# Antibody Fv variants against bacterial thioredoxin

Target, bacterial thioredoxin (residues unprefixed): MSIRATETGFNPEYSEDAPSFEDVSDQKGITIIEFGAPWCGHCQAAEPAVKAVLEAKSFPHTKVYDGKGKPLGRAFKVKLWPTLILLQDGLEIDRIVRPIHEDEVEDLIAQASN

Starting Fv (heavy chain H: and light chain L:, each numbered sequentially): VH: QVQLQESGPGLVKPSETLSLTCTVSGFSVKGANWHWVRQAPGKGLEWLGVIYKKGRTKYNTPFTSRLTISVDTSKNQFSLKLSSVTAADTAVYYCAREDDNGLDHWGQGTLVTVSS VL: EIVLTQSPDFQSVTPKEKVTITCRASQSVTFYLHWYQQKPDQSPKLLIKHASELESGIPSRFSGSGSGTDFTLTINSLEAEDAATYYCQQSLSGPDTFGQGTKLEIK

Backbone model:
Amino acid sequence: MSIRATETGFNPEYSEDAPSFEDVSDQKGITIIEFGAPWCGHCQAAEPAVKAVLEAKSFPHTKVYDGKGKPLGRAFKVKLWPTLILLQDGLEIDRIVRPIHEDEVEDLIAQASN
Amino acid sequence: QVQLQESGPGLVKPSETLSLTCTVSGFSVKGANWHWVRQAPGKGLEWLGVIYKKGRTKYNTPFTSRLTISVDTSKNQFSLKLSSVTAADTAVYYCAREDDNGLDHWGQGTLVTVSS
Amino acid sequence: EIVLTQSPDFQSVTPKEKVTITCRASQSVTFYLHWYQQKPDQSPKLLIKHASELESGIPSRFSGSGSGTDFTLTINSLEAEDAATYYCQQSLSGPDTFGQGTKLEIK
């Protein structure tokens, strides 16, 4: 069963069709979940680096259109956009906030190899 | 109340290594990106480099062969080593914390003079 | 490397006047442009992040604007304590760079 708001590799679009926390927690393997909004300047600034790194990979990239009162962002305690979270078998390994360089994104996903 | 304090020798001989330490209080050194910036007497600010939370470093181009920034988590400190110094390296050296891209806390600065 | 050019280098100003300092980047930094104040014999102090976001504790007479390559720091109704050197800094493209500074002195 596919997780909603998810594309393999790089996901070009924030979606309002967010998965539940339980759906995310049940995901097996490596996943990247990103919280943000299409009008967010920091999200736009991060996109080239995120795309360059993730499009070279086959990880699920769940890209959630976040907002006030939306449950998934609150479950992950997201405070700033964009926030990218590395999950392994549904458990958060690490996160980065407002990355703008490929090195920052590479450092996040490198922890999945440990 | 985050506080940063630079420490190290104020006088360094030419060709030797300048070594400074920034002691961080009120915040874990593991929780942020940390910068070194210097200011030669009467001159502007010059960015030297950064150490990121994950340990990756980036240095300003003129310093890539001479500069090392490192973290000591047990002492809650980060450090600067600048090798092969000359009189051109005489400056006030500042350590600074990055918060959401801005350098929001700075040390008081320490003058390092390179002289025989 | 992105060069930041400030204008003017120096300005003698009168209290209560509006002061405008500009910063031009050699290529777009989007809004990753920050402003610092440095008083004589003091450390720099962050005033504004991301072109226009005023830092906590900074007086509201300070404001910032711009995006891309052209940025402005404005001080409305200048006060004597605002005599300082002001620097812009970009953080989009490594290495981070500072402008050369703008020194404000009170007449």
């Amino acid at each position: 069963m596919s997780i909603r708001a998810t594309e393999t590799g790089f996901n070009p679009e924030y979606s309002e069709d967010a998965p539940s926390f339980e759906d995310v927690s049940d995901q097996k393997g490596i996943t990247i979940i990103e919280f943000g909004a299409p009008w967010c300047g920091h999200c736009q600034a991060a996109e080239p680096a995120v795309k360059a790194v993730l499009e070279a990979k086959s990880f699920p990239h769940t890209k959630v259109y976040d907002g006030k009162g939306k449950p998934l962002g609150r479950a992950f305690k997201v405070k700033l956009w964009p926030t990218l979270i590395l999950l392994q078998d549904g458990l958060e390994i690490d996160r980065i906030v407002r990355p703008i360089h490929e090195d920052e994104v590479e450092d996040l996903i490198a922890q999945a190899s440990n | 109340q985050v506080q940063l304090q630079e420490s190290g020798p104020g006088l360094v001989k030419p060709s030797e290594t300048l070594s400074l330490t920034c002691t961080v209080s009120g915040f874990s050194v593991k929780g942020a990106n940390w910068h070194w910036v210097r200011q030669a007497p009467g001159k502007g600010l010059e960015w030297l480099g950064v150490i990121y939370k994950k340990g990756r470093t980036k240095y300003n181009t003129p310093f890539t062969s001479r500069l090392t920034i490192s973290v000591d988590t047990s002492k809650n400190q980060f450090s600067l080593k600048l090798s092969s110094v000359t009189a051109a390296d005489t400056a006030v050296y500042y350590c600074a914390r990055e918060d959401d891209n801005g350098l929001d806390h700075w040390g008081q600065g320490t003058l390092v003079t390179v002289s025989s | 490397e992105i060069v930041l050019t400030q204008s003017p280098d120096f300005q003698s100003v009168t209290p209560k006047e509006k002061v405008t300092i500009t910063c031009r980047a050699s290529q777009s930094v989007t809004f990753y442009l920050h402003w610092y104040q440095q008083k004589p014999d003091q450390s720099p102090k962050l005033l504004i992040k991301h072109a226009s976001e005023l830092e906590s504790g900074i007086p509201s007479r300070f404001s910032g604007s711009g995006s891309g390559t052209d940025f402005t720091l404005t001080i409305n109704s200048l006060e004597a304590e605002d005599a300082a050197t002001y620097y812009c800094q970009q953080s989009l493209s490594g290495p981070d760079t500072f402008g050369q500074g703008t020194k404000l002195e009170i007449k």

All structures and binding effects described here are computed predictions, not measurements.

## 1. L:p.Phe31Trp

The edit enlarges an aromatic residue in CDR-L1 of the starting design, the initial template, whose contacts cannot be reliably modelled. Predicted binding after the edit is reduced, so the template stays. The variant's placement is also uncertain, leaving the loss unexplained.

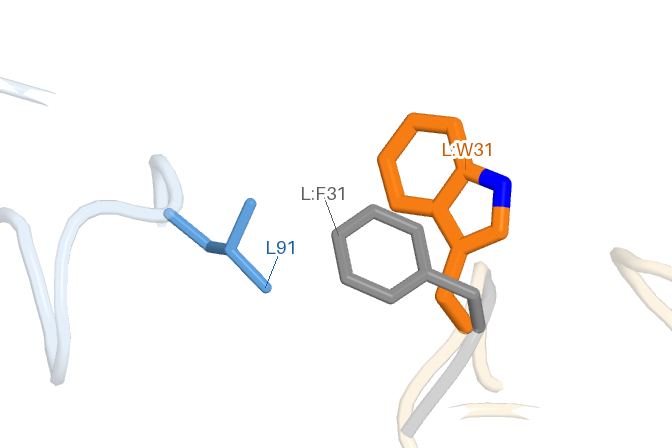
L:p.Phe31Trp near target Leu91, with the old binder laid onto the new pose (old side chain gray, new orange, target residues blue). Each close-up shows one of several predicted models, with close polar atoms joined by dashes; a bond that most other predictions lack is treated as absent in the text.

## 2. H:p.Arg56Tyr

Tyrosine replaces a CDR-H2 arginine whose partners are unresolved. The variant is predicted to engage the target less tightly than the template does and is dropped. Losing a positive charge may matter, but neither complex is modelled well enough to tell.

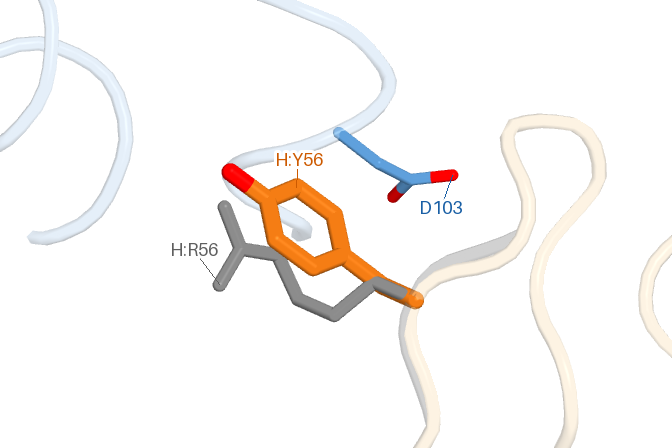
H:p.Arg56Tyr near target Asp103, with the old binder laid onto the new pose.

## 3. H:p.Lys54Ala

A CDR-H2 lysine, also without assignable contacts, is shortened to alanine. Against the template, computed binding is stronger, and the edit is carried forward. The complex now adopts a defined arrangement, with H:Ala54 resting against Asp107 on a target helix. A methyl group probably fits this close approach better than a long side chain.

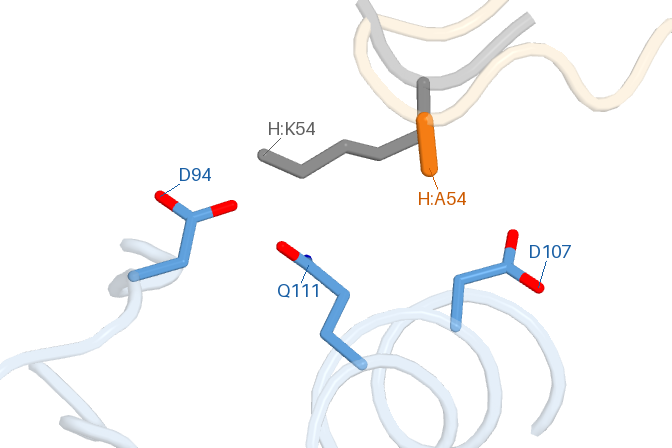
H:p.Lys54Ala with target Asp94, Asp107 and Gln111.

## 4. H:p.Asn33Tyr

Tyrosine replaces a CDR-H1 asparagine that makes no consistent target contact. Calculations indicate that the edit strongly favors complex formation, and this variant becomes the template.

H:Tyr33 lies against Glu104, and H:Tyr52 now meets Asp103, Glu104 and Asp107. Two salt bridges disappear (H:Arg56 to Asp107 and H:Lys58 to Asp103), as does the L:Leu92 backbone hydrogen bond to His101. Seating two aromatic rings on the acidic helix apparently outweighs these losses.

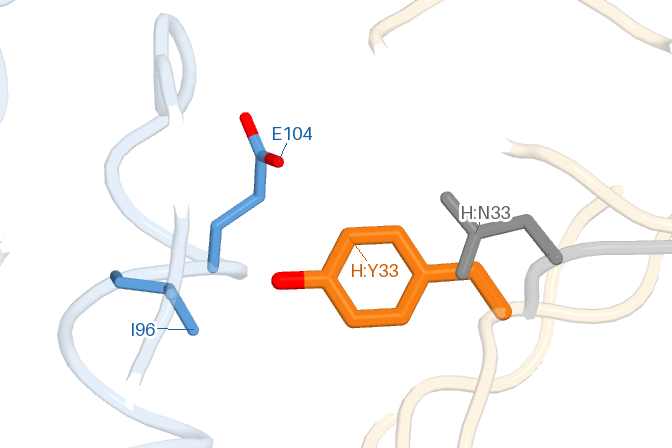
H:p.Asn33Tyr with target Ile96 and Glu104.

## 5. H:p.Asp100Tyr

The CDR-H3 aspartate that forms a salt bridge with target Arg98 becomes tyrosine. The predicted change in binding is a decrease, and the template stands. The ring contacts Leu80 and Val97, but this nonpolar packing seems not to repay the lost charge pair.

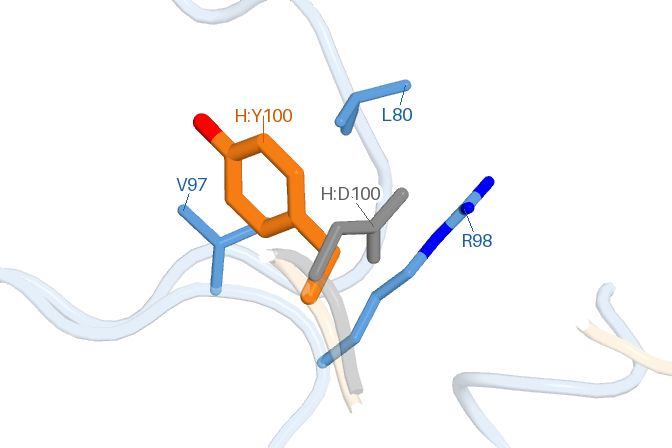
H:p.Asp100Tyr with target Leu80, Val97 and Arg98.

## 6. H:p.Arg56Lys

Lysine replaces the CDR-H2 arginine that now lies along Asp103, Glu106 and Asp107, pairing with Asp103 and hydrogen-bonding through its backbone to Asp107. Modelled binding after the edit is reduced, so arginine stays. Lysine keeps these contacts and adds a salt bridge to Glu106, so the contacts do not explain the loss. Arginine's flat guanidinium group may cover the helix better.

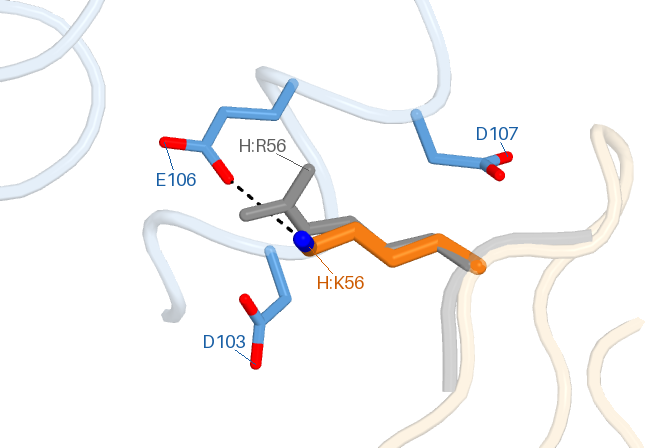
H:p.Arg56Lys with target Asp103, Glu106 and Asp107.

## 7. L:p.His50Tyr

The CDR-L2 histidine resting on target His42 becomes tyrosine. This variant is expected to bind less tightly than the template and is set aside. Tyrosine also meets His42, leaving no evident cause in the contacts.

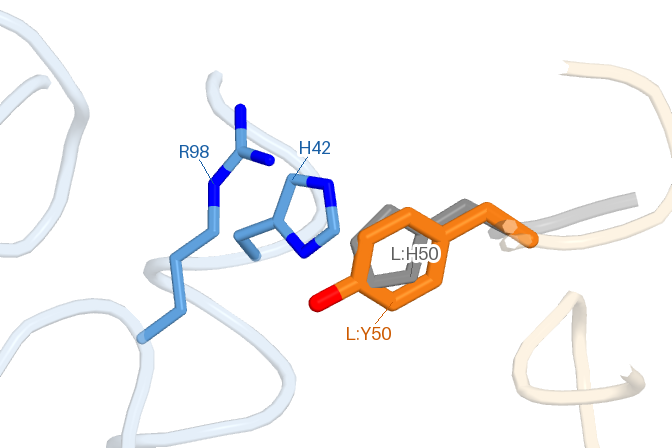
L:p.His50Tyr with target His42 and Arg98.

## 8. L:p.Ser93Gly

The edit removes a CDR-L3 side chain that only grazes target His101. Predicted binding is equivalent to that of the template, which is retained. Glycine makes no lasting contact. Elsewhere, H:Ala54 gains contact with Gln111 while H:Asn101 loses its hydrogen bond to the Arg98 backbone. The serine probably contributes little.

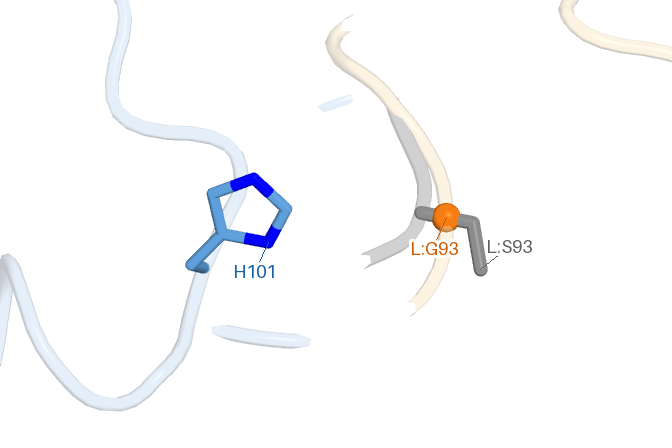
L:p.Ser93Gly with target His101.

## 9. H:p.Lys53Arg

Arginine replaces a CDR-H2 lysine that pairs with Asp94, hydrogen-bonds to the Arg95 backbone and binds Asp107 through its own backbone. Calculations indicate a neutral effect, and lysine stays. Arginine keeps the Asp107 hydrogen bond and forms salt bridges with both aspartates, but loses Arg95. H:Ala54 packing and H:Gly55 bonding at Asp107 also lapse, as does H:Arg56 packing at Asp103, so gains and losses plausibly cancel.

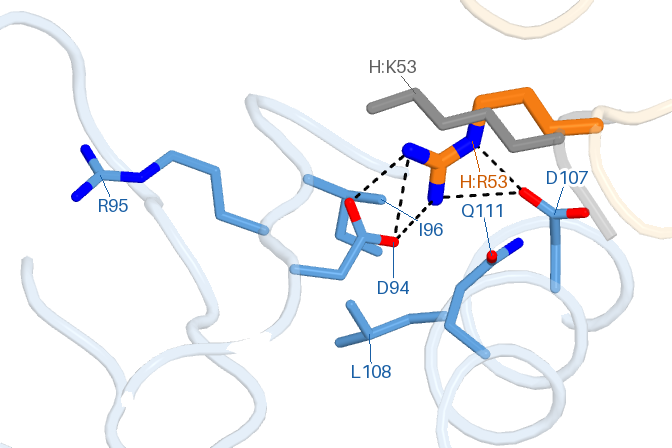
H:p.Lys53Arg with target Asp94, Arg95, Ile96, Asp107, Leu108 and Gln111.

## 10. H:p.Gly55Asn

The CDR-H2 glycine whose backbone hydrogen-bonds to Asp107 becomes asparagine. The computed change in binding is a large decrease, and the edit is discarded. The Fv can no longer be placed reliably. The loop may need glycine's small size or conformational freedom to turn around Asp107.

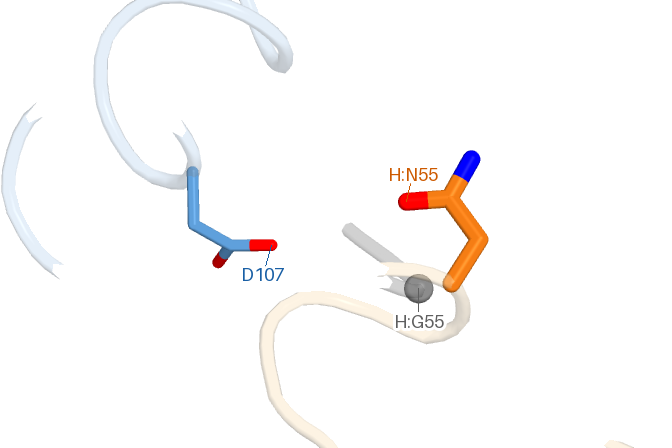
H:p.Gly55Asn near target Asp107, with the variant laid onto the template's pose.

## 11. L:p.Phe31Asn

Asparagine replaces the CDR-L1 phenylalanine that now covers target Gly41 and His42. Predicted binding after the edit is sharply reduced, so phenylalanine stays. Asparagine only brushes His42, and the H:Asn101 bond to the Arg98 backbone is lost. A small polar group likely cannot replace the ring's broad contact.

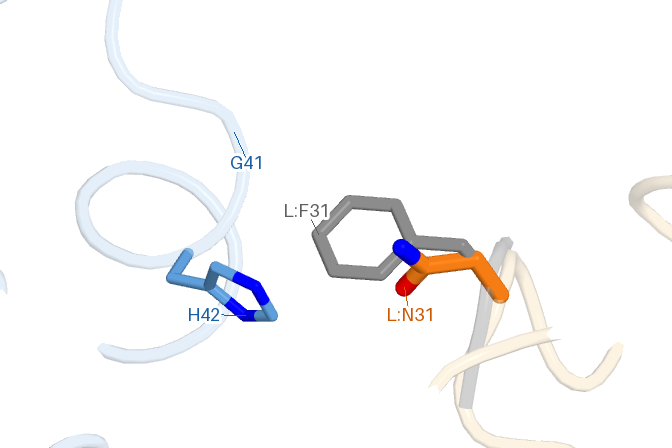
L:p.Phe31Asn with target Gly41 and His42.

## 12. L:p.Gly94Arg

A CDR-L3 glycine in marginal contact with target His101 becomes arginine. The variant is predicted to engage the target more tightly than the template and replaces it. Arginine lies against His101, and the L:Leu92 backbone bond to that residue returns, although H:Asn101 releases the Arg98 backbone. Fuller enclosure of His101 probably accounts for the gain.

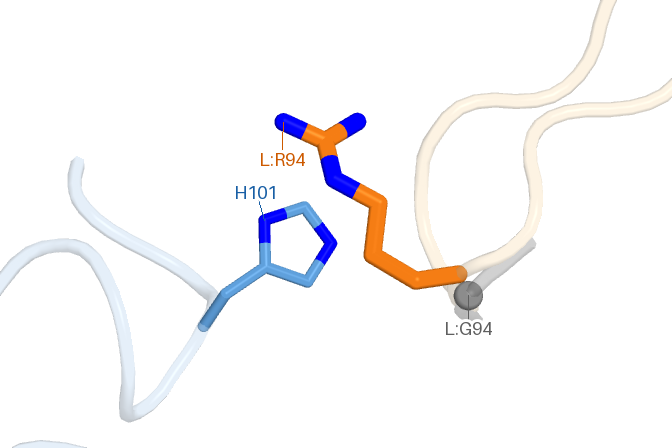
L:p.Gly94Arg with target His101.

## 13. L:p.Ser91Asp

Aspartate replaces a CDR-L3 serine whose backbone hydrogen-bonds to His101. Against the template, modelled binding is weaker, and serine is kept. The bond persists, so the contacts offer no explanation, though partly burying a charge could be costly.

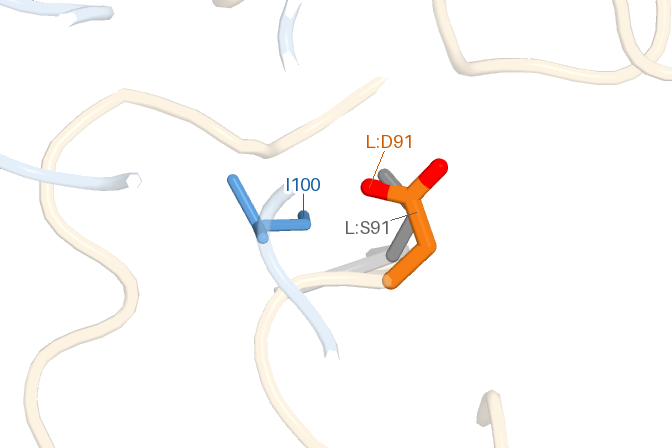
L:p.Ser91Asp with target Ile100.

## 14. L:p.Leu92His

The adjacent CDR-L3 leucine, also bonded through its backbone to His101, becomes histidine. Calculations indicate that the edit is roughly neutral toward complex formation, and the template stands. Histidine skims Ile100 and His101 without that bond, suggesting that it is dispensable.

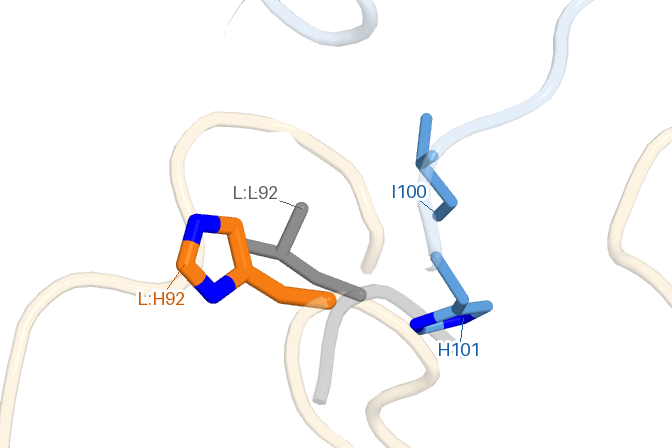
L:p.Leu92His with target Ile100 and His101.

## 15. L:p.Tyr32Ile

Isoleucine replaces a CDR-L1 tyrosine that hydrogen-bonds to His42 and sits against His42, Ala45 and Ile100. Essentially no binding change is predicted, and tyrosine stays. Isoleucine retains only Ile100, but neighbors appear to compensate: L:Phe31 reaches Ala45, while H:Asn101 contacts Ile100 and regains the Arg98 backbone.

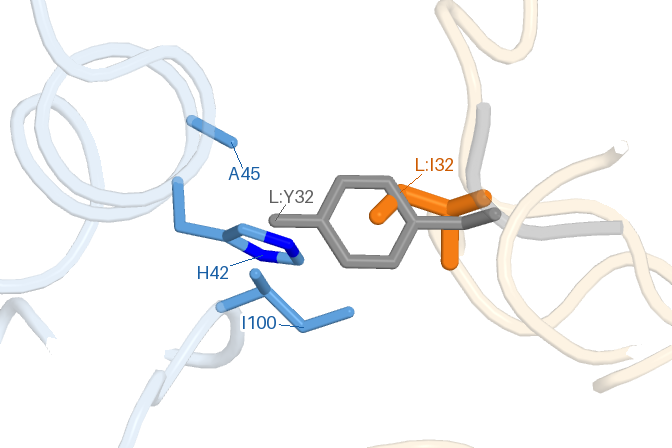
L:p.Tyr32Ile with target His42, Ala45 and Ile100.

## 16. H:p.Lys53Pro

The CDR-H2 lysine linking Asp94, Arg95 and Asp107 becomes proline. Computed binding after the edit is reduced, and lysine is retained. Proline makes only glancing contact with Asp107. Its lack of both a charge and a backbone NH probably explains the loss, even though an unfavorable approach of H:Glu98 to Glu104 disappears.

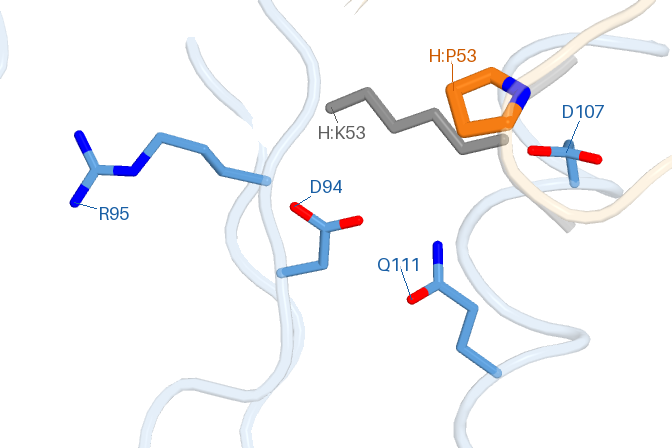
H:p.Lys53Pro with target Asp94, Arg95, Asp107 and Gln111.

## 17. L:p.Ser93Asp

The CDR-L3 serine at the edge of target His101 becomes aspartate. Variant and template are about equivalent in predicted binding, so the template stays. Aspartate is just as peripheral, consistent with a position that asks little of its side chain.

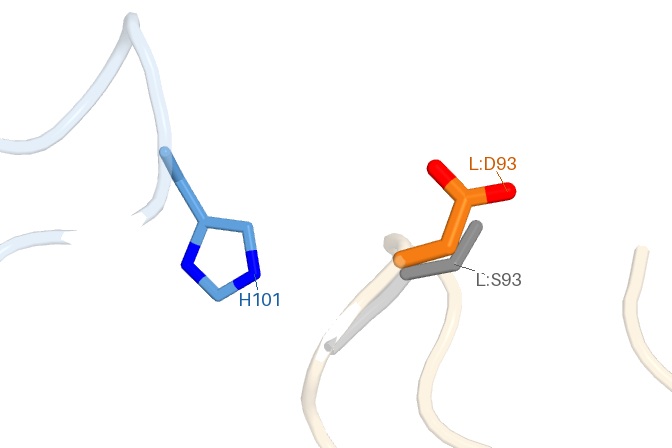
L:p.Ser93Asp with target His101.

## 18. H:p.Lys58Gln

Glutamine replaces a CDR-H2 lysine that now scarcely reaches Asp103. The modelled change in binding is negligible, and the edit is not kept. Glutamine rests against Asp103 and hydrogen-bonds to it, perhaps only making up for the lost charge attraction.

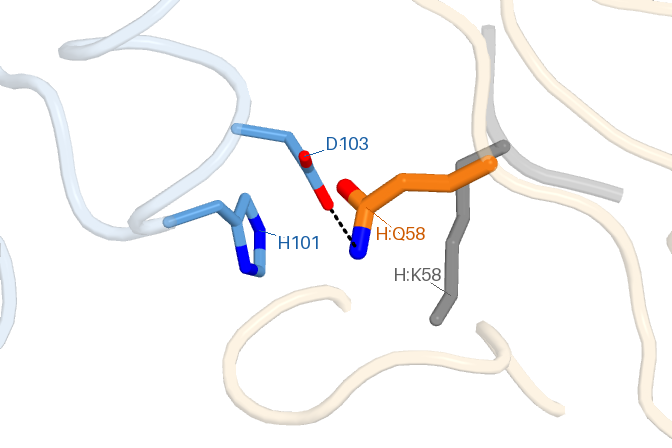
H:p.Lys58Gln with target His101 and Asp103.

## Final design and target preferences

The best design combines H:p.Lys54Ala, H:p.Asn33Tyr and L:p.Gly94Arg. It is predicted to bind far better than the start, through a confidently modelled interface.

Final Fv: VH: QVQLQESGPGLVKPSETLSLTCTVSGFSVKGAYWHWVRQAPGKGLEWLGVIYKAGRTKYNTPFTSRLTISVDTSKNQFSLKLSSVTAADTAVYYCAREDDNGLDHWGQGTLVTVSS VL: EIVLTQSPDFQSVTPKEKVTITCRASQSVTFYLHWYQQKPDQSPKLLIKHASELESGIPSRFSGSGSGTDFTLTINSLEAEDAATYYCQQSLSRPDTFGQGTKLEIK

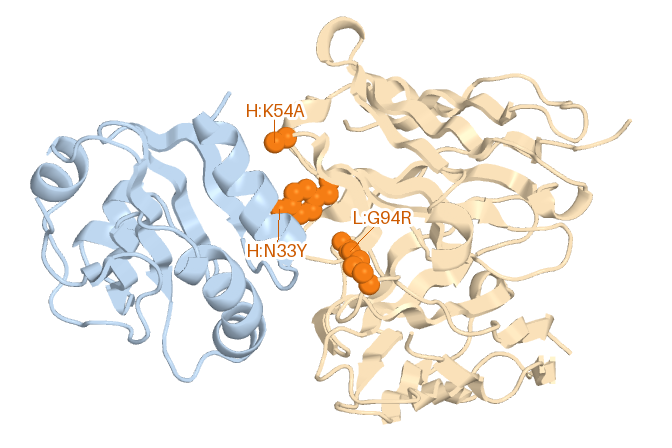
The final complex, with the target pale blue, the binder pale orange and side chains that differ from the start as orange spheres.

At the target's acidic helix, from Asp103 to Asp107, the predictions favor aromatic packing by H:Tyr33 and H:Tyr52, with small H:Ala54 and H:Gly55 in a loop whose backbone binds Asp107. They favor charges where partners are available: lysine or arginine at H:53 for Asp94, arginine at H:56 for Asp103, and aspartate at H:100 for Arg98.

On the light chain, they favor L:Phe31 over Gly41 and His42, L:His50 beside His42, and L:Arg94 against His101. Positions L:32, L:92, L:93 and H:58 tolerate the substitutions tried, without gain.

The predictions argue most strongly against asparagine at H:55 or L:31. They also disfavor proline at H:53, lysine at H:54 or H:56, aspartate at L:91, and tyrosine at H:100 or L:50. Tryptophan at L:31 and tyrosine at H:56 are disfavored too, though tested only in the poorly placed starting design.